Side-chain swaps in a minibinder against Ppx/GppA phosphatase

Target, Ppx/GppA phosphatase: MTNDAPTPDTSRPAPAAAPEADAVSQADLAAVEAQLSRTPRGVRRVAHRCPCGNPDVVETAPRLPDGTPFPTLFYLTCPKAASAIGTLEASGLMKEMTERLKTDPELAAAYRAADEEYRARRDAIEVLDGFPTAGGMPDRVKCLHVLVGHTLAAGPGVNPLGDEALALLPEWWKSGPCVTPSEEPGA

Starting minibinder: DDDDIDVDGYDFDEVYSEFAQEGPLSEIFERIFEETAAEHGVDDSYEAYRNREFQREFLRRYLRYRRLQ

In silico complex, binder last:
């Protein structure tokens, strides 16, 4: 298993432009469309799969097909997880976390390292000049959905505030899947 | 008028999470939040989750924009 941070390197071409081996399945795209209630744009792969079987984090192209920059690399799609995260955001946790970044230099350094890891992953796909990472990194906490998405995609030990937020969430999948996976015979 | 959008059929938490992941990265979403928040005295997500008048107007504006996409 290779888990090193990507290095920007133009001497070795990225995988082929055709998204064949990395393509998300049609079933996964349908699940994400149902989760978002819109056609998803720029989905490169499922970055994390919920125990219920549906995707819950997708990797999004840094530039959408219409050319729009999209700095959120790991996009949380599960509405049950999003709702649970919303409860944390309503509790005032993001404000508390942002204040801790101002007063805890070790946390601030770890969060800056998370920003660098996230950006290195995104830059390996396409560099977005002049855009921030996402979710308020490296200096603020603006969206716990982004931070939890980072932890789910990259694993524990990478984003300390994503790890903390994830640890505070219930097991959202145990009450049932967020969308019903369908194997309909057709319409 | 905007009242053909049924905001009562939407969960603010779910819609806001979509906005929060896209809003700081989209000038249009960020503008919708900032203008609506200023009109309702909302400074952050904590206050957003506690202000129902803000929630309804934000949903109306955001869903109208999304409908036009």
């Amino acid at each position: 298993m290779t888990n090193d941070a990507p290095t920007p390197d133009t001497s070795r071409p990225a995988p082929a432009a055709a998204p064949e081996a990395d393509a998300v399945s049609q079933a996964d795209l349908a699940a994400v469309e149902a989760q978002l209630s819109r056609t998803p744009r720029g989905v490169r792969r499922v970055a994390h799969r919920c125990p219920c079987g549906n995707p819950d984090v997708v990797e999004t192209a840094p530039r959408l097909p219409d050319g729009t920059p999209f700095p959120t690399l790991f996009y949380l799609t599960c509405p049950k997880a999003a709702s649970a995260i919303g409860t944390l955001e309503a509790s005032g946790l993001m404000k508390e976390m942002t204040e801790r970044l101002k007063t805890d230099p070790e946390l601030a350094a770890a969060y800056r390292a998370a920003d660098e890891e996230y950006r290195a992953r995104r830059d390996a796909i396409e560099v977005l000049d002049g855009f921030p990472t996402a979710g308020g990194m490296p200096d603020r906490v603006k969206c716990l959905h982004v931070l939890v998405g980072h932890t789910l995609a990259a694993g524990p030990g990478v984003n300390p505030l994503g790890d903390e937020a994830l640890a505070l969430l219930p097991e959202w999948w145990k009450s049932g899947p967020c969308v019903t996976p369908s194997e309909e015979p057709g319409a | 008028d905007d009242d053909d959008i049924d905001v009562d059929g939407y969960d603010f938490d779910e819609v806001y999470s979509e906005f929060a992941q896209e809003g700081p990265l989209s000038e249009i979403f960020e503008r919708i939040f900032e203008e609506t928040a200023a009109e309702h005295g909302v400074d952050d997500s904590y206050e957003a989750y506690r202000n129902r008048e803000f929630q309804r107007e934000f949903l109306r504006r955001y869903l109208r924009y999304r409908r036009l996409q």

Every structure here is modeled, and every statement about binding is a prediction from those models rather than a measurement.

1. Q: The starting binder, the first parent sequence, has no reliable placement on the target, so its Glu22 (helix 1) and Tyr46 (helix 3) have no assignable contacts. What does E22D+Y46L do? A: Predicted affinity is lower. With a shorter acid and a smaller hydrophobic group, the placement remains uncertain and offers no explanation.

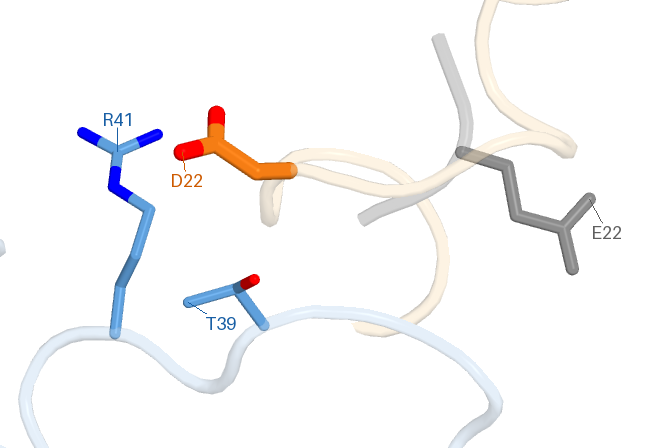
E22D near target Thr39 and Arg41, with the old binder laid onto the new pose; close-ups show the old side chain in gray, the new in orange and target residues in blue. Throughout, dashed lines are the polar contacts of just the one model drawn; the text follows the consensus of the predictions, so the two can differ.

2. Q: Binder Asp44, in a loop, likewise has no known partner. How does D44Q+Y46W fare? A: The calculation disfavors it. Removing a charge and enlarging a ring yields no dependable pose, so the parent sequence stays.

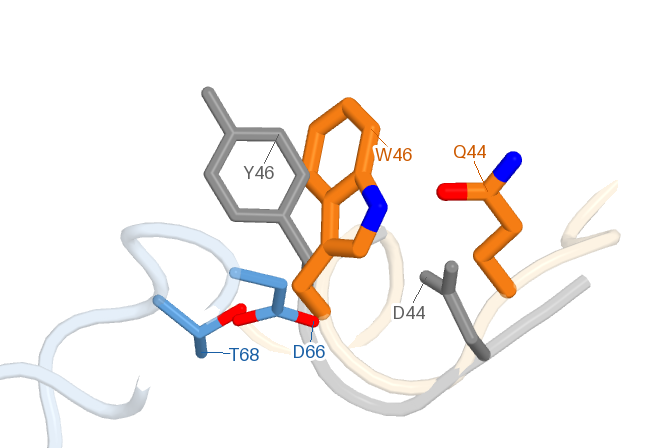
D44Q+Y46W near target Asp66 and Thr68, with the old binder overlaid on the new pose.

3. Q: What about S17L+Y49N, at binder positions in helices 1 and 3 with no established contacts? A: This variant has lower predicted affinity. One site turns hydrophobic and the other loses its ring, and the binder is still unplaced.

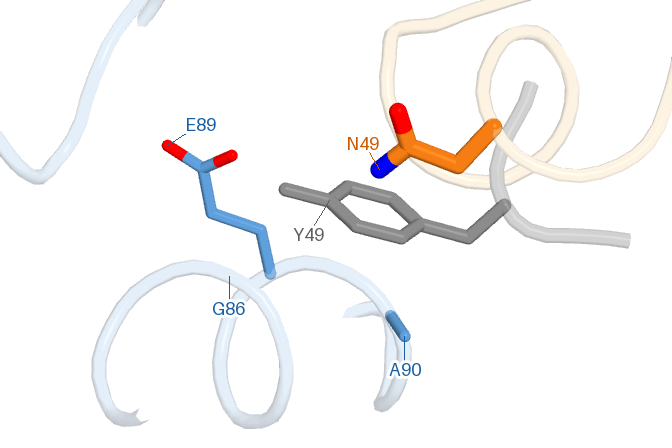
Y49N beside target Gly86, Glu89 and Ala90.

4. Q: Q21V+S45F makes two polar binder residues hydrophobic, in helices 1 and 3, neither with a defined partner. What follows? A: The pair is disfavored by the calculation. The added hydrophobic surface finds no convincing docking site.

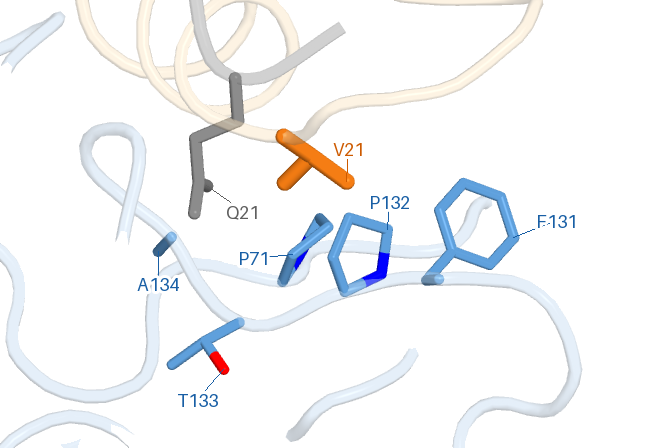
Q21V near target Pro71 and Phe131 through Ala134, with the old binder overlaid on the new pose.

5. Q: E14Y+E22L removes two acids, their contacts unknown, from binder helix 1. Which way does the prediction move? A: Predicted affinity is lower, and the pose is too uncertain to say why.

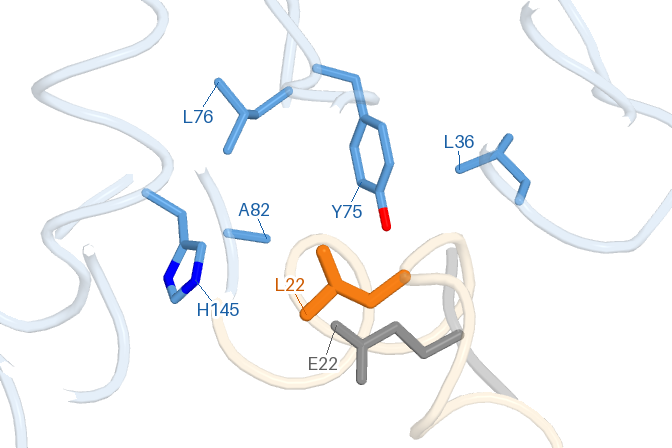
E22L near target Leu36, Tyr75, Leu76, Ala82 and His145, with the old binder overlaid on the new pose.

6. Q: Binder Tyr16 and Glu18, also in helix 1, lack defined contacts too. What does Y16L+E18I bring? A: The calculation disfavors these aliphatic replacements. No trustworthy interface appears, and the starting binder remains the parent sequence.

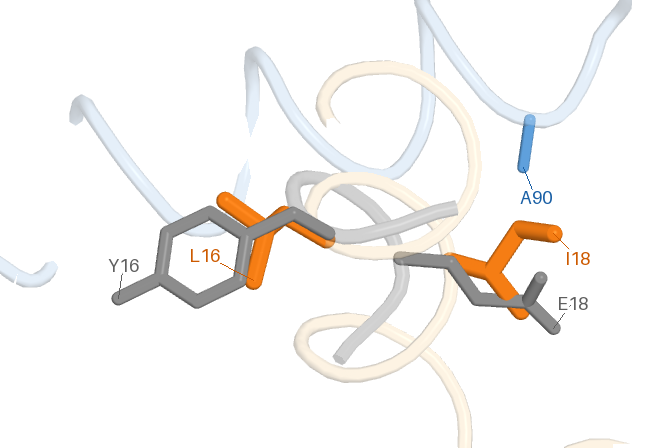
Y16L+E18I with target Ala90, the old binder overlaid on the new pose.

7. Q: Binder Asp13 lies in helix 1 and Leu25 in the following loop, both without known partners. How does D13N+L25W compare? A: Predicted affinity is higher, and both swaps are carried forward. The binder now has a defined pose. Asn13 hydrogen-bonds to the backbone of target Ser83 and rests against Ser83 and Gly86, while Trp25 lies on target Pro71. A neutral amide may suit that helix surface, and rings often stack well on proline, but neither swap can be credited alone.

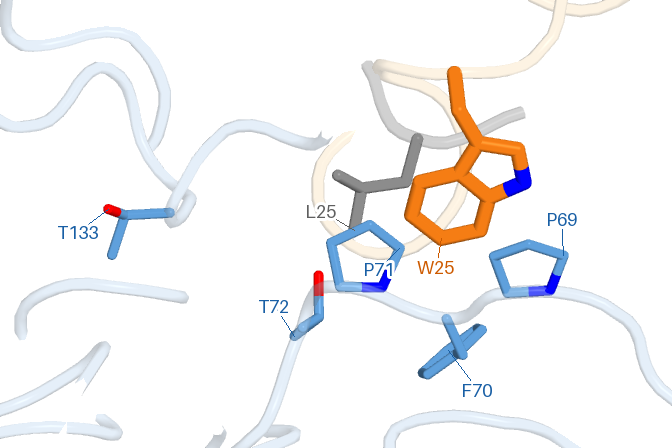
L25W beside target Pro69, Phe70, Pro71, Thr72 and Thr133.

8. Q: Binder Glu22 now forms salt bridges with target Arg38 and Arg41, contacts Phe70 and Tyr75, and hydrogen-bonds to Tyr75. What does E22K do? A: The calculation favors it, making it the parent sequence. Yet Lys22 only grazes target Phe70 and Thr72. Binder Glu18 gains contact with target Arg38, while binder Ala20 and Arg50 lose target Cys143 and Ala90, respectively. These contacts do not explain the gain.

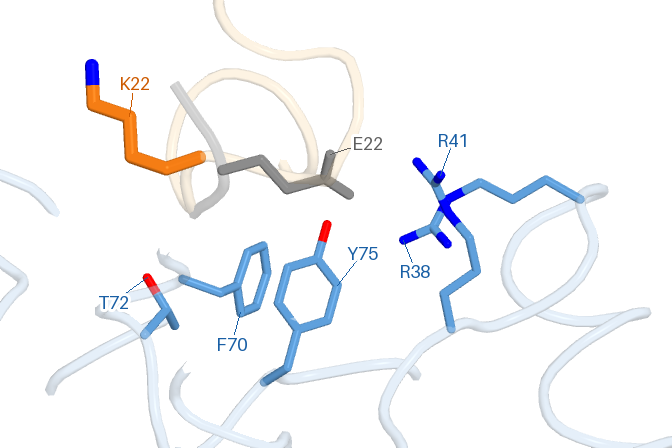
E22K with target Arg38, Arg41, Phe70, Thr72 and Tyr75.

9. Q: Binder Lys22 skims target Phe70 and Thr72, and binder Ser45 skims target Met94. What is the effect of K22E+S45N? A: Predicted affinity is higher, and both are kept. Glu22 regains target Arg38, Phe70 and Tyr75, and Asn45 settles against Met94. Binder Trp25 gains contacts with target Pro71 and Pro132 and a hydrogen bond to Thr72, while binder Glu18 loses its packing against Arg38. Only S45N separates this sequence from variant 7, so Asn45 appears helpful, perhaps through its longer reach.

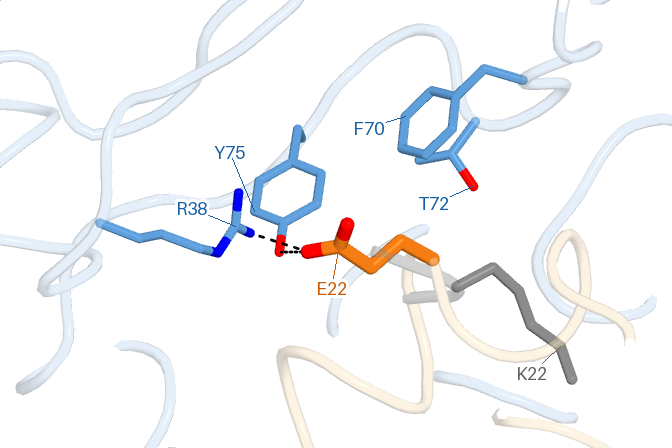
K22E with target Arg38, Phe70, Thr72 and Tyr75.

10. Q: Binder Glu18 makes a salt bridge with target Arg38. How does E18F fare? A: Predicted affinity is much lower, and the swap is dropped. The pose becomes unreliable, possibly because this sequence depends on the charge pair to hold it.

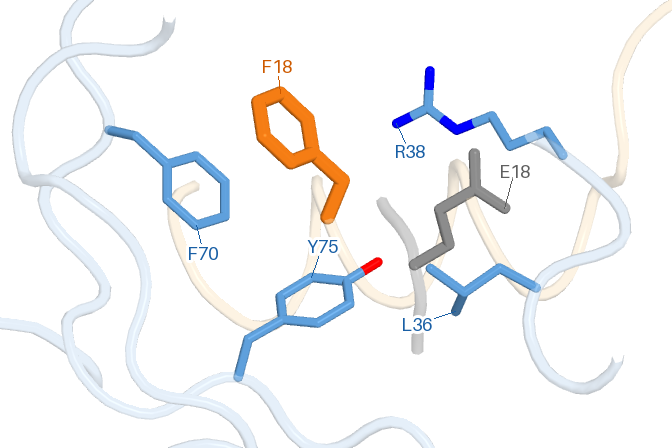
E18F with target Leu36, Arg38, Phe70 and Tyr75.

11. Q: E18F+L59M replaces that same Arg38-bridging acid along with binder Leu59, a helix 4 residue with no consistent target contact. What happens? A: The calculation strongly favors this variant, the new parent sequence. Phe18 makes a hydrophobic contact with target Leu36, while Met59 has no consistent partner either. L59M is the only difference from variant 10, so it appears to act indirectly, perhaps through the binder's internal packing. The contacts do not show how.

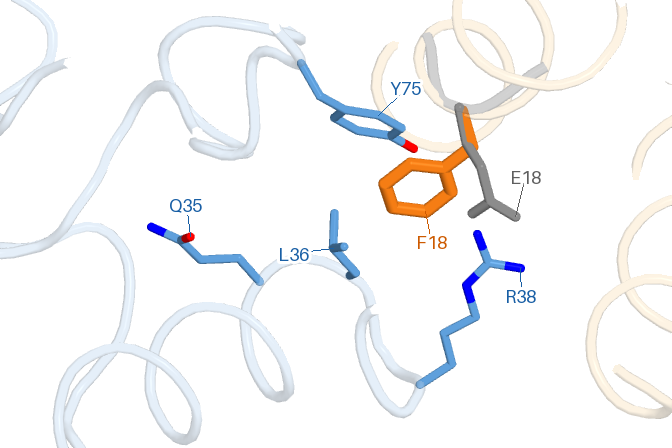
E18F with target Gln35, Leu36, Arg38 and Tyr75.

12. Q: Binder Glu22 engages target Arg38, Phe70 and Tyr75, and the binder's terminal Gln69 brushes target Arg38 and Arg41. What does E22M+Q69F do? A: It is strongly disfavored by the calculation and loses its defined pose. Two hydrophobic groups may suit this arginine-rich patch poorly. Lost charge alone is a doubtful explanation, since Lys22 was favored earlier.

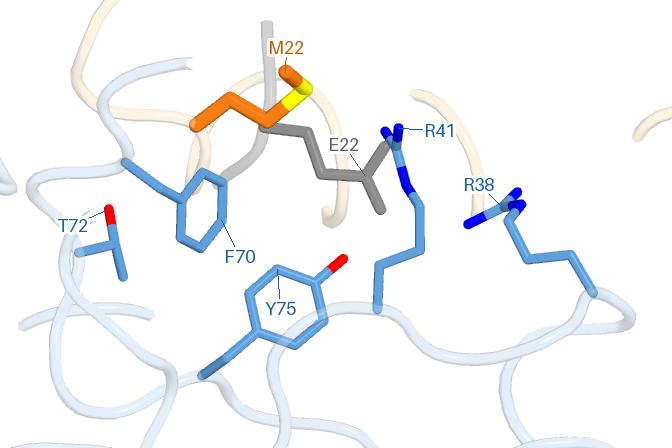
E22M with target Arg38, Arg41, Phe70, Thr72 and Tyr75.

13. Q: Binder Phe18 touches target Leu36, while binder Tyr49 covers target Gly86, Glu89 and Ala90 and hydrogen-bonds to Glu89. How does F18E+Y49R compare? A: Predicted affinity is far lower. Glu18 forms a salt bridge with Arg38, and Arg49 forms one with Glu89, touches Ala90 and hydrogen-bonds to the Gly86 backbone. However, the pose shifts, and binder Asp11 and Asn13 lose target Ser83. The charge pairs apparently cannot make up for the lost rings and hydrogen bonds.

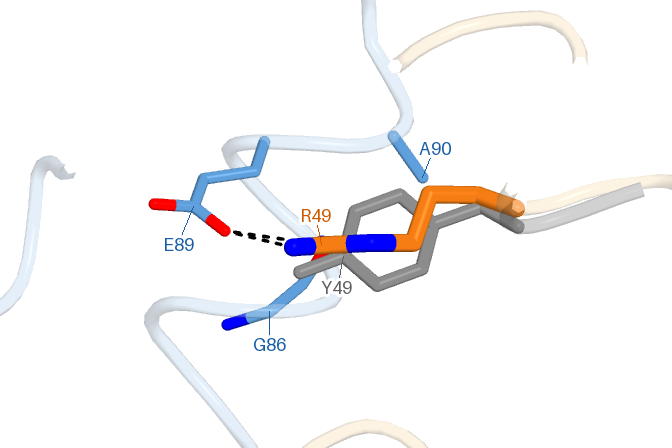
Y49R with target Gly86, Glu89 and Ala90.

14. Q: Binder Arg66, in helix 4, hydrogen-bonds to the backbone of target Leu36 and lies against Arg38 despite their like charges. With Phe18 also on Leu36, what does F18Y+R66S do? A: The calculation disfavors it by a wide margin. Tyr18 keeps Leu36 and adds a hydrogen bond to the backbone of target Gln35, but Ser66 hardly reaches Arg38. Losing the long arginine's contacts may outweigh any relief of repulsion, though the new hydroxyl on residue 18 could also be costly.

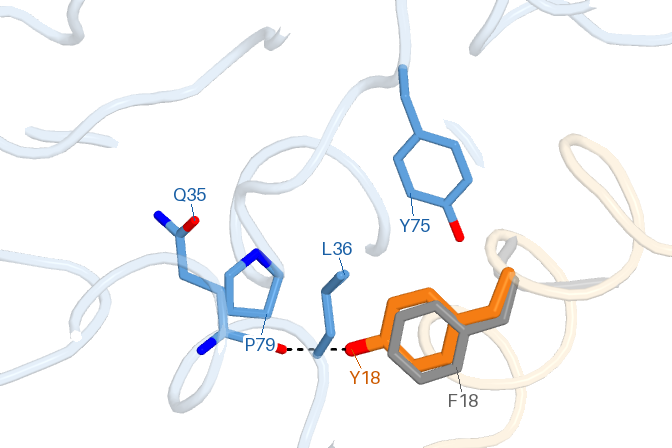
F18Y with target Gln35, Leu36, Tyr75 and Pro79.

15. Q: Binder Trp25 sits against target Phe70, Pro71 and Pro132 and hydrogen-bonds to Thr72, while binder Tyr49 hydrogen-bonds to target Glu89. What follows from W25L+Y49F? A: Predicted affinity is much lower, with no dependable pose left. Each swap removes a hydrogen-bond donor, and leucine also offers less surface than tryptophan. Either or both could be responsible.

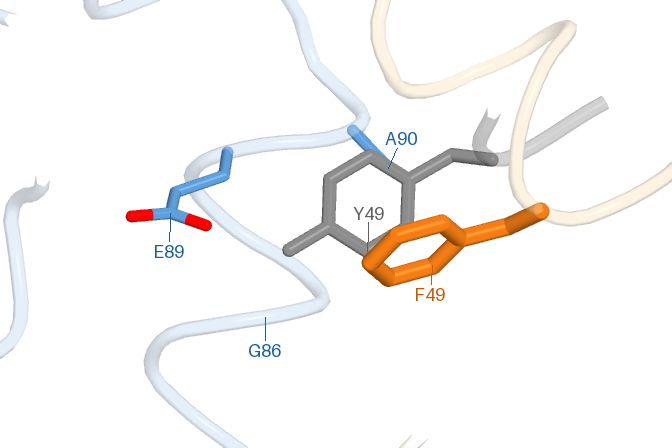
Y49F with target Gly86, Glu89 and Ala90.

16. Q: Binder Glu22 holds target Arg38, Phe70 and Tyr75, and binder Tyr49 spans target Gly86, Glu89 and Ala90. How does E22D+Y49H fare? A: It is disfavored by the calculation, so the parent sequence stays. Asp22 keeps the same interactions, while His49 retains Gly86 and Ala90 but loses Glu89. That points toward the shorter reach of histidine, although neither swap is isolated.

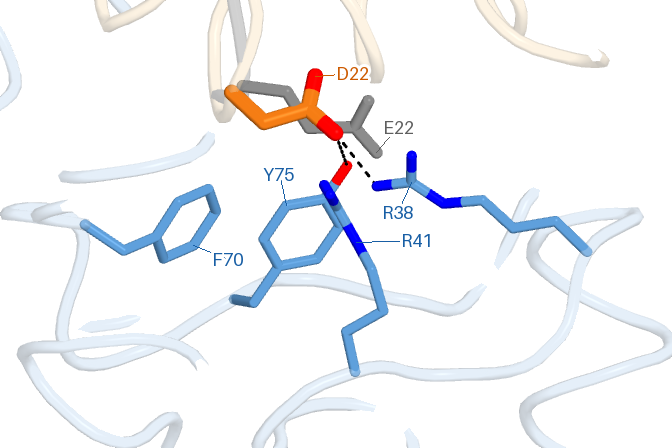
E22D with target Arg38, Arg41, Phe70 and Tyr75.

The best design is variant 11, carrying D13N+E18F+L25W+S45N+L59M, with a confidently modeled interface and far higher predicted affinity than the start: DDDDIDVDGYDFNEVYSFFAQEGPWSEIFERIFEETAAEHGVDDNYEAYRNREFQREFMRRYLRYRRLQ

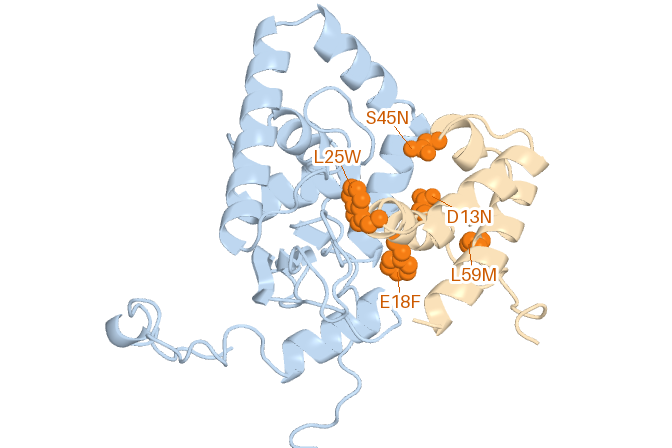
The final complex, with the target in pale blue, the binder in pale orange and side chains that differ from the start as orange spheres.

What do the predictions favor against this target? Binder helix 1 carries much of the interface. It presents a neutral amide, Asn13, to target Ser83, which binder Asp11 also hydrogen-bonds, and another, Gln21, to target Tyr75, Leu76 and His145. Small Ser17 and Ala20 meet target His145 and Cys143. An acid at 22 pairs with target Arg38 and Tyr75, although lysine was favored in an earlier background. Phe18 covers target Leu36, but is favored only together with Met59.

Beyond that helix, the predictions favor large side chains that both pack and donate hydrogen bonds: Trp25 at target Pro71 and Thr72, Tyr49 at target Glu89, and Arg66 at target Leu36. Binder Tyr46 and Arg50 add contacts at target Ala90. Asn45 is preferred to serine, though its Met94 contact is not evident in the final model.

The changes to avoid, each disfavored as part of a pair, are shrinking binder residue 25 or 66, replacing Tyr49, making residue 22 hydrophobic, and trading the aromatic contacts for salt bridges.